# Designing a minibinder against Vampirovibrio TsaE

A phenylalanine in a loop, just ahead of a β-strand, marks this site on Vampirovibrio TsaE, the ATPase subunit of the tRNA threonylcarbamoyltransferase complex. Every structure and binding outcome here is computed, not measured.

Target sequence: MALLPHQSSFLIPSLADLALFCQTLAPFLQPGDVLALDGPLGAGKTTFTQNLLRVLGVQESVSSPTFVLMNEYASACGPVAHVDLYRLGPERADSLSHELTAMVDEGRSLLLVEWACYGAFLQDLITLQITIQPIFNDSETEATDMQDHAQRRVTLSANRPLTEALRRFERLP

Starting binder, 68 residues: GPKRQLYALQVKHKGEEHDVFVLVKPSESKEEKVKTGIAALRKAIGDKNDPKAIEEFVKKFREELDKQ

Computed backbone of the complex, before any changes:
Amino acid sequence: MALLPHQSSFLIPSLADLALFCQTLAPFLQPGDVLALDGPLGAGKTTFTQNLLRVLGVQESVSSPTFVLMNEYASACGPVAHVDLYRLGPERADSLSHELTAMVDEGRSLLLVEWACYGAFLQDLITLQITIQPIFNDSETEATDMQDHAQRRVTLSANRPLTEALRRFERLP
Amino acid sequence: GPKRQLYALQVKHKGEEHDVFVLVKPSESKEEKVKTGIAALRKAIGDKNDPKAIEEFVKKFREELDKQ
Repeated sequence: MALLPHQSSFLIPSLADLALFCQTLAPFLQPGDVLALDGPLGAGKTTFTQNLLRVLGVQESVSSPTFVLMNEYASACGPVAHVDLYRLGPERADSLSHELTAMVDEGRSLLLVEWACYGAFLQDLITLQITIQPIFNDSETEATDMQDHAQRRVTLSANRPLTEALRRFERLP
Repeated sequence: GPKRQLYALQVKHKGEEHDVFVLVKPSESKEEKVKTGIAALRKAIGDKNDPKAIEEFVKKFREELDKQ
């Protein structure tokens, strides 16, 4: 991805550490950023989202009503739009292209997009991409309750250098 | 609460599925949100005067607005 040349991967040992990763990254986000948040179900995208919005000063309880794809909140750093493309899936996500591109062109909002990989139109608009991938050490860890204590590989790809801000987290090749 | 919300509803019109996206402000009256929804429906299906499609959509959209 030529637009996101600054890539690093991190070992995140637990869901609590994923929240710390989010909190450490949040001050470096700015209006006009489009943050893609991808990973399988259960990887921690909801925890990341909730912590990001909390750090940005969103006072509302964050929830996903059945037919609402996007909620835009006031925050200490300007408007923050939380978008979740899961319900649309890869076949329908591009039908949102007009609406989301218009929001990006306004340049006033920080967009946080879960399941951004479903939106082909979105890929050239992303300024930061975070991919959360579970790490399984052996077959026994797959059989247990892994949500809070599972290790994750978190890959950050960005249009600008952010790795130094995240030096407290263990790097992966 | 949120300052803007984007609702996504699926409608079937003349055998085809259409996605209808409605951008509303929660501070607006339900009547204003429904008016916005009807405009979005007409744009999505390309048929500006289909009373049955409008009635079905409004019923569904009002139900979703009531959950908020």

The binder's first strand pairs with the target's backbone from that phenylalanine, F67, to E72, while its second strand reaches the target's helical R92, S95, L96 and E99. Each variant is built on the working design, the best so far, and compared with it.

## 1. Positions 7 and 8

How would the binder fare with Y to L at position 7 and A to L at position 8? Likely on par with the starting design. Binder L7 lies against target F67 and V68 as the tyrosine does, and L8 keeps alanine's backbone hydrogen bond to F67 and contact with L69. Binder L9 and Q68 also reach F67, to no evident benefit. Neither mutation is kept.

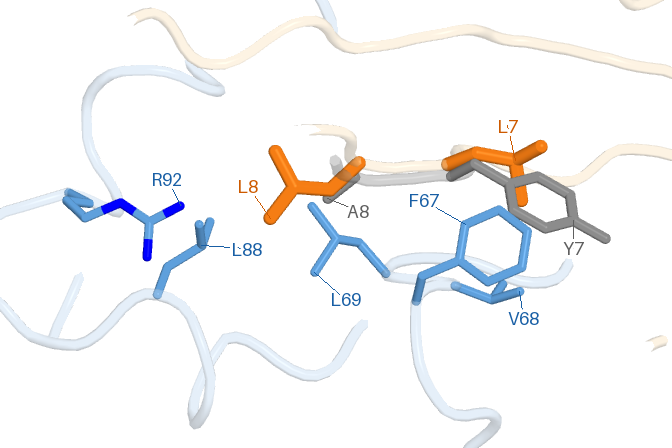
Y to L at 7 and A to L at 8 near target F67, V68 and L69, with old side chains gray, new ones orange and target residues blue. Throughout, dashed lines are the polar contacts of just the one model drawn; a bond that most other predictions lack is treated as absent in the text.

## 2. Position 2

Would P to E at position 2 outperform the working design? No, it is predicted to fall far short. Binder P2 rests against target N71 and Y73, whereas the variant cannot be placed reliably. The compact, rigid ring may suit this spot better than a flexible, charged chain.

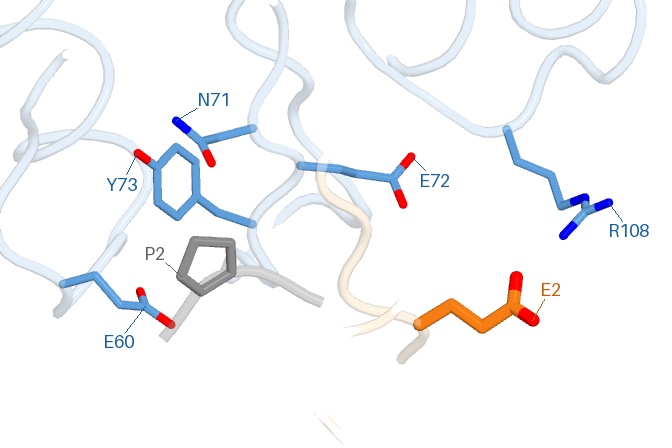
P to E at 2, overlaid on the earlier pose, near target E60, N71 and Y73.

## 3. Positions 3 and 43

Do K to V at position 3 and K to Q at position 43 weaken the interaction? No, the modelled interaction tightens. Binder V3 keeps the backbone bond to target E72, and its side chain meets E72 and Y73 where lysine meets A74. Binder K43 only grazes target H98, and Q43 makes no lasting contact. Valine's preference for strands may help, but the mutations are not tested separately. Both enter the working design.

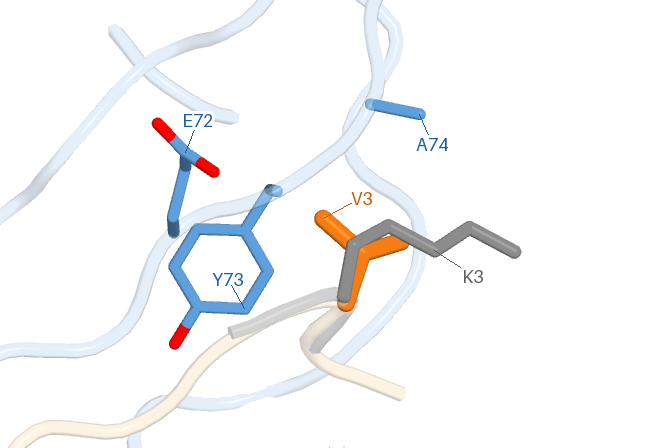
K to V at 3 beside target E72, Y73 and A74.

## 4. Position 5

Is binding impaired by Q to H at position 5? Yes, severely, the prediction suggests. Binder Q5 touches target V68 and hydrogen-bonds to N71; with histidine, no dependable pose emerges. A stiffer ring may be unable to reproduce the flexible amide's bond.

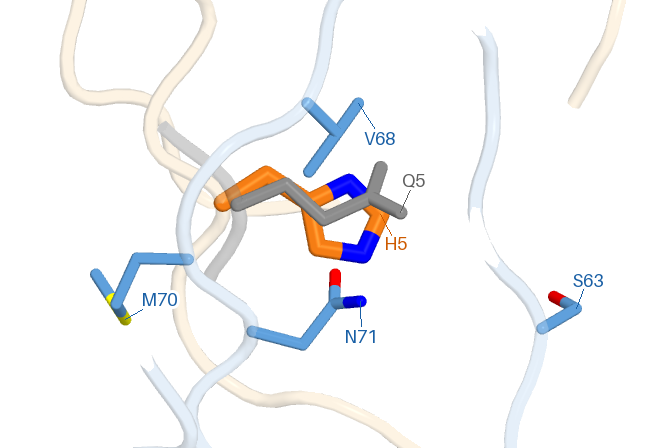
Q to H at 5 near target V68, M70 and N71.

## 5. Position 7

Which binds more tightly, the working design or a variant with Y to I at position 7? The working design is predicted to. Binder Y7 leans on target V68, while isoleucine only brushes F67 and V68. Branching close to the backbone, it may lack the necessary reach.

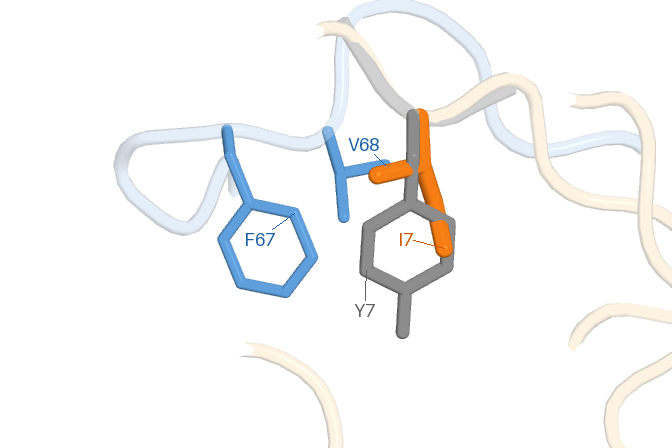
Y to I at 7 beside target F67 and V68.

## 6. Position 7

What would Y to F at position 7 do? Likely leave binding about level. Phenylalanine keeps the contact with target V68, suggesting that tyrosine's hydroxyl contributes little. The working design retains Y7.

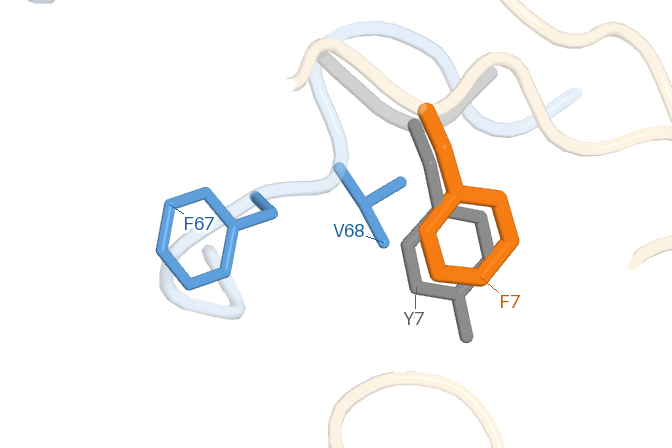
Y to F at 7 with target F67 and V68.

## 7. Positions 6 and 64

Is it true that L to W at position 6 with E to K at position 64 would outperform the working design? No, predicted binding is far poorer. Binder L6 makes backbone bonds to target L69 and M70 and nestles against M70, while binder E64 touches F67. The variant has no trustworthy pose. Tryptophan may crowd the paired strands, though the charge reversal could also be responsible.

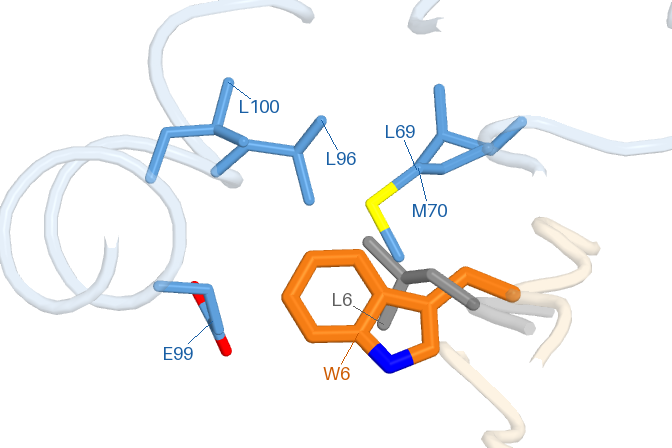
L to W at 6 among target L69, M70, L96 and E99.

## 8. Position 64

Does E to P at position 64 weaken the interaction? No, it is predicted to strengthen it. Both residues contact target F67 from the binder's second helix, so the contacts alone do not explain the gain. Proline's nonpolar ring may be a better partner for an aromatic face than glutamate. P64 joins the working design.

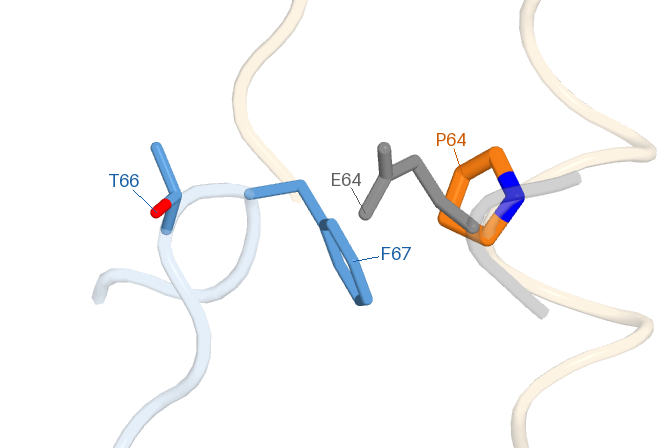
E to P at 64 near target T66 and F67.

## 9. Position 7

Does binding suffer with Y to E at position 7? Yes, the computed loss is large. Glutamate trades tyrosine's contacts with target F67 and V68 for a hydrogen bond to T66. Binder A8 reaches F67, but P64 loses it, and binder F21 leaves target L88. One polar bond appears a poor substitute for covering this hydrophobic patch.

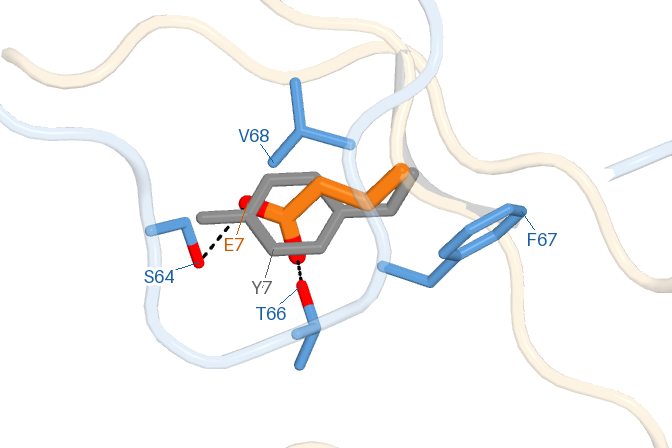
Y to E at 7 near target T66, F67 and V68.

## 10. Position 4

Between the working design and R to I at position 4, which binds better? The working design, by a wide predicted margin. Binder R4 forms salt bridges with target E72 and E106, despite the like charge of target R108 nearby. Isoleucine keeps the backbone bond and packing at E72 but cannot pair with either charge, the probable cost. Binder Q10 and F21 also lose contacts, and a new hydrogen bond from binder A8 to target R87 does not compensate.

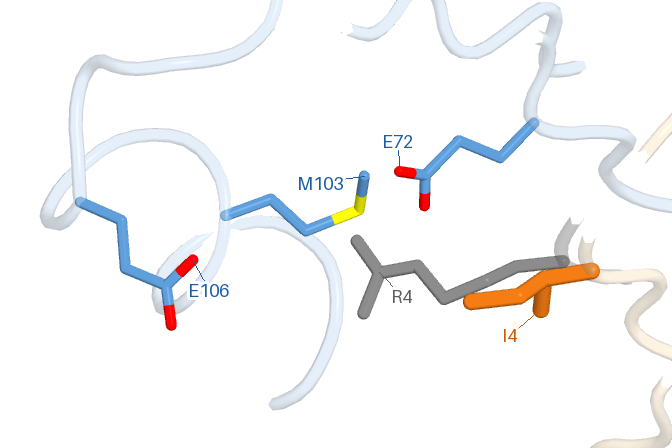
R to I at 4 with target E72, M103 and E106.

## 11. Position 19

Were the binder to carry D to Q at position 19, how would it do? Likely far worse. Binder D19 has a salt bridge to target R92 and a hydrogen bond to S95; glutamine merely rests against R92. Binder Q10 gains a hydrogen bond to R92, but R4 loses its bridge to target E106. Neutral contacts seem unable to replace the charge pair.

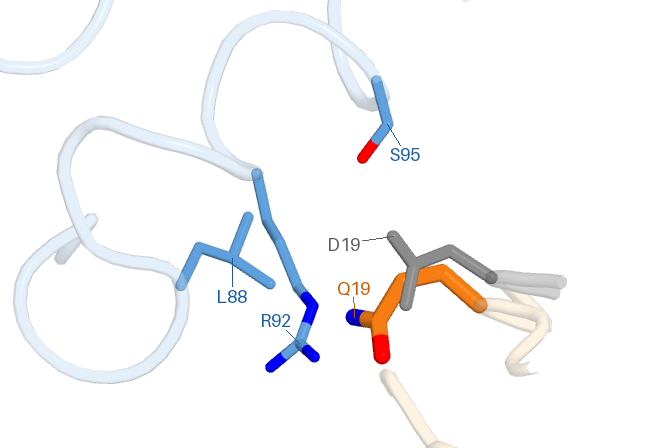
D to Q at 19 near target R92 and S95.

## 12. Positions 3 and 4

Would V to F at position 3 with R to Q at position 4 beat the working design? No, it is expected to trail badly. Binder F3 extends valine's contacts to target A74 and P79, but Q4 keeps only the backbone bond to E72, and binder F21 loses target E99. The missing salt bridges are a plausible cause, as in variant 10, although neither mutation is isolated here.

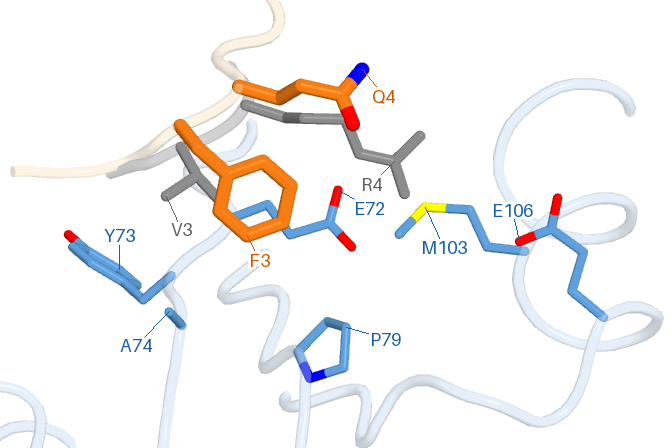
V to F at 3 and R to Q at 4 near target E72, Y73, P79 and E106.

## 13. Positions 6 and 21

Do L to F at position 6 and F to Y at position 21 loosen the interaction? Yes, greatly, as modelled. Binder F6 retains leucine's backbone bonds and its contacts with target M70 and E99. Binder Y21 still meets L69, S95, L96 and E99, adding a hydrogen bond to S95 but losing L88. Such modest changes hardly explain the drop; extra bulk or a partly buried hydroxyl might contribute.

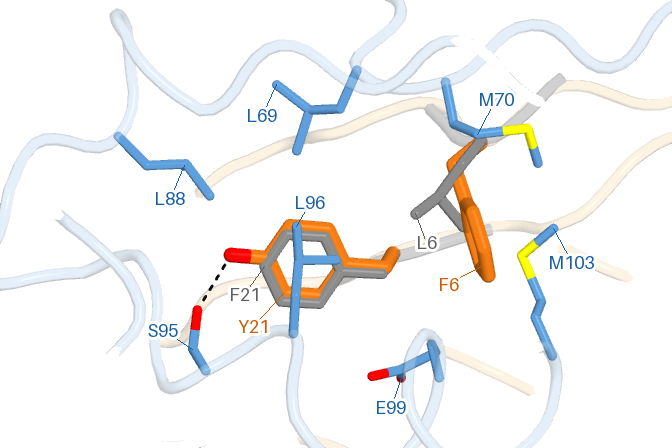
L to F at 6 and F to Y at 21 among target L69, M70, L88, S95 and E99.

## 14. Position 7

With P64 now in place, is binding impaired by Y to I at position 7? Yes, and the predicted loss is large. Tyrosine covers target F67 and V68, whereas isoleucine holds no stable contact, and binder R4 loses its bridge to target E106. As in variant 5, hydrophobicity alone seems insufficient.

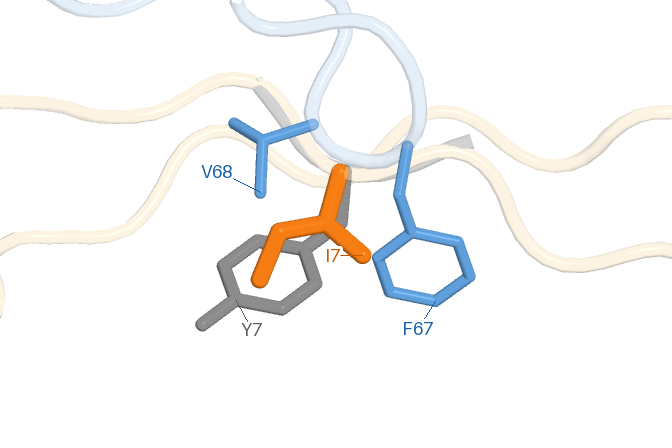
Y to I at 7 in the P64 design, with target F67 and V68.

## 15. Position 7

Which holds the target better, Y to K at position 7 or the working design? The working design, by far, in the prediction. Lysine touches target V68 but gives up F67, and binder Q10 loses target R92. A slender, charged chain probably covers this patch less well than a ring.

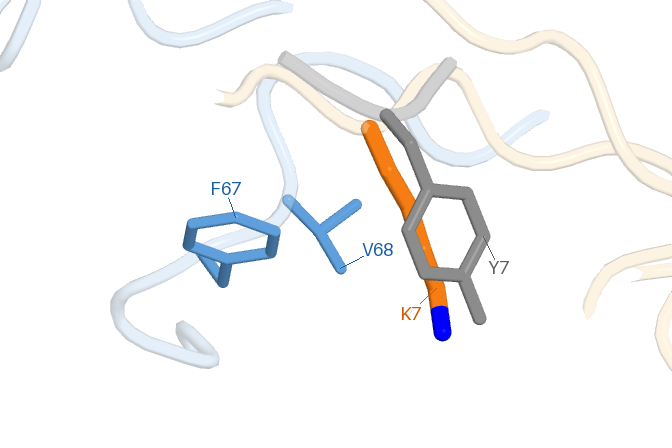
Y to K at 7 beside target F67 and V68.

## 16. Positions 3 and 4

How would V to M at position 3 with R to I at position 4 fare? Likely worse than the working design. Binder M3 adds target A74 to valine's contacts, while I4 again forfeits the salt bridges. Binder Q10 loses target R92, and F21 loses target L69. The drop is milder than with I4 alone, so methionine may offset part of the cost.

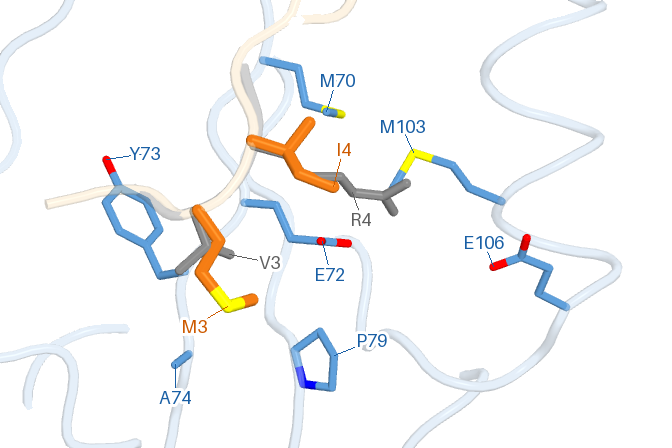
V to M at 3 and R to I at 4 near target E72, Y73, A74 and E106.

## 17. Position 19

Would D to H at position 19 improve on the working design? No, its predicted binding is far weaker. Histidine lies against target R92 without aspartate's salt bridge or its hydrogen bond to S95, and binder Q10 slips off R92. As with glutamine, the missing negative charge is the likely reason.

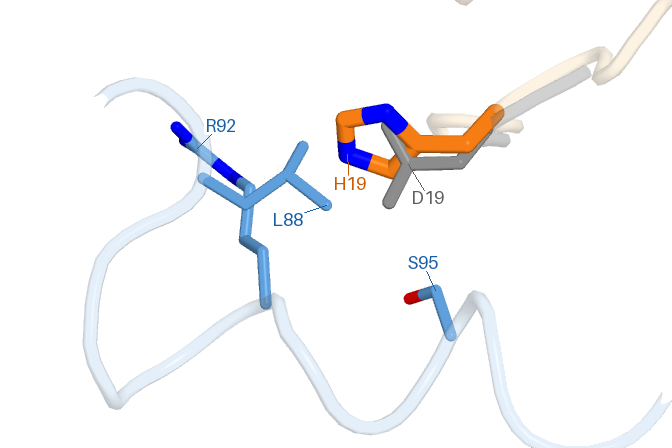
D to H at 19 with target L88, R92 and S95.

## What does this target want from a binder?

The best design is variant 8, carrying K to V at position 3, K to Q at position 43 and E to P at position 64. It has a confidently modelled interface and is predicted to bind far better than the start.

Final sequence: GPVRQLYALQVKHKGEEHDVFVLVKPSESKEEKVKTGIAALRQAIGDKNDPKAIEEFVKKFREPLDKQ

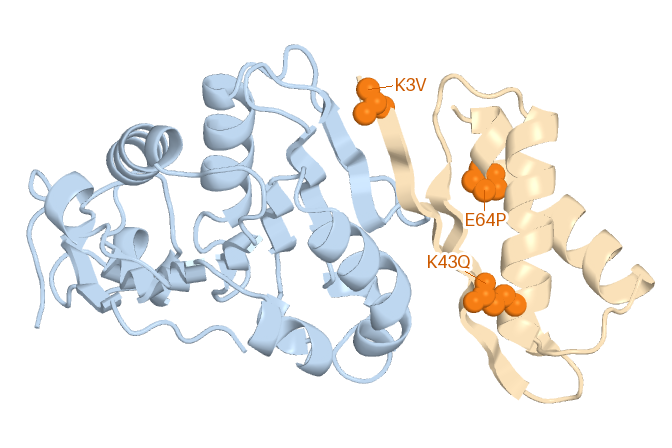
The final complex, with the target pale blue, the binder pale orange and side chains that differ from the start as orange spheres.

The predictions favor a strand that pairs with the target's backbone through binder positions 3, 4, 6 and 8, supported by complementary charges: arginine at 4 for target E72 and E106, and aspartate at 19 for R92 and S95. Around target F67 and V68, they favor tyrosine or phenylalanine at binder position 7 and proline at 64; leucine at 7 holds level when accompanied by L8. They also favor keeping binder P2 against target Y73, Q5 bonded to N71, L6 against M70 and F21 among L69, L88 and L96. Valine suits position 3, though it shares its credit with Q43.

They disfavor removing the charge at 4 or 19, isoleucine or charged residues at 7, glutamate at 2 and histidine at 5. Aromatic residues at 6 and tyrosine at 21 also look risky, though each appears only alongside another mutation.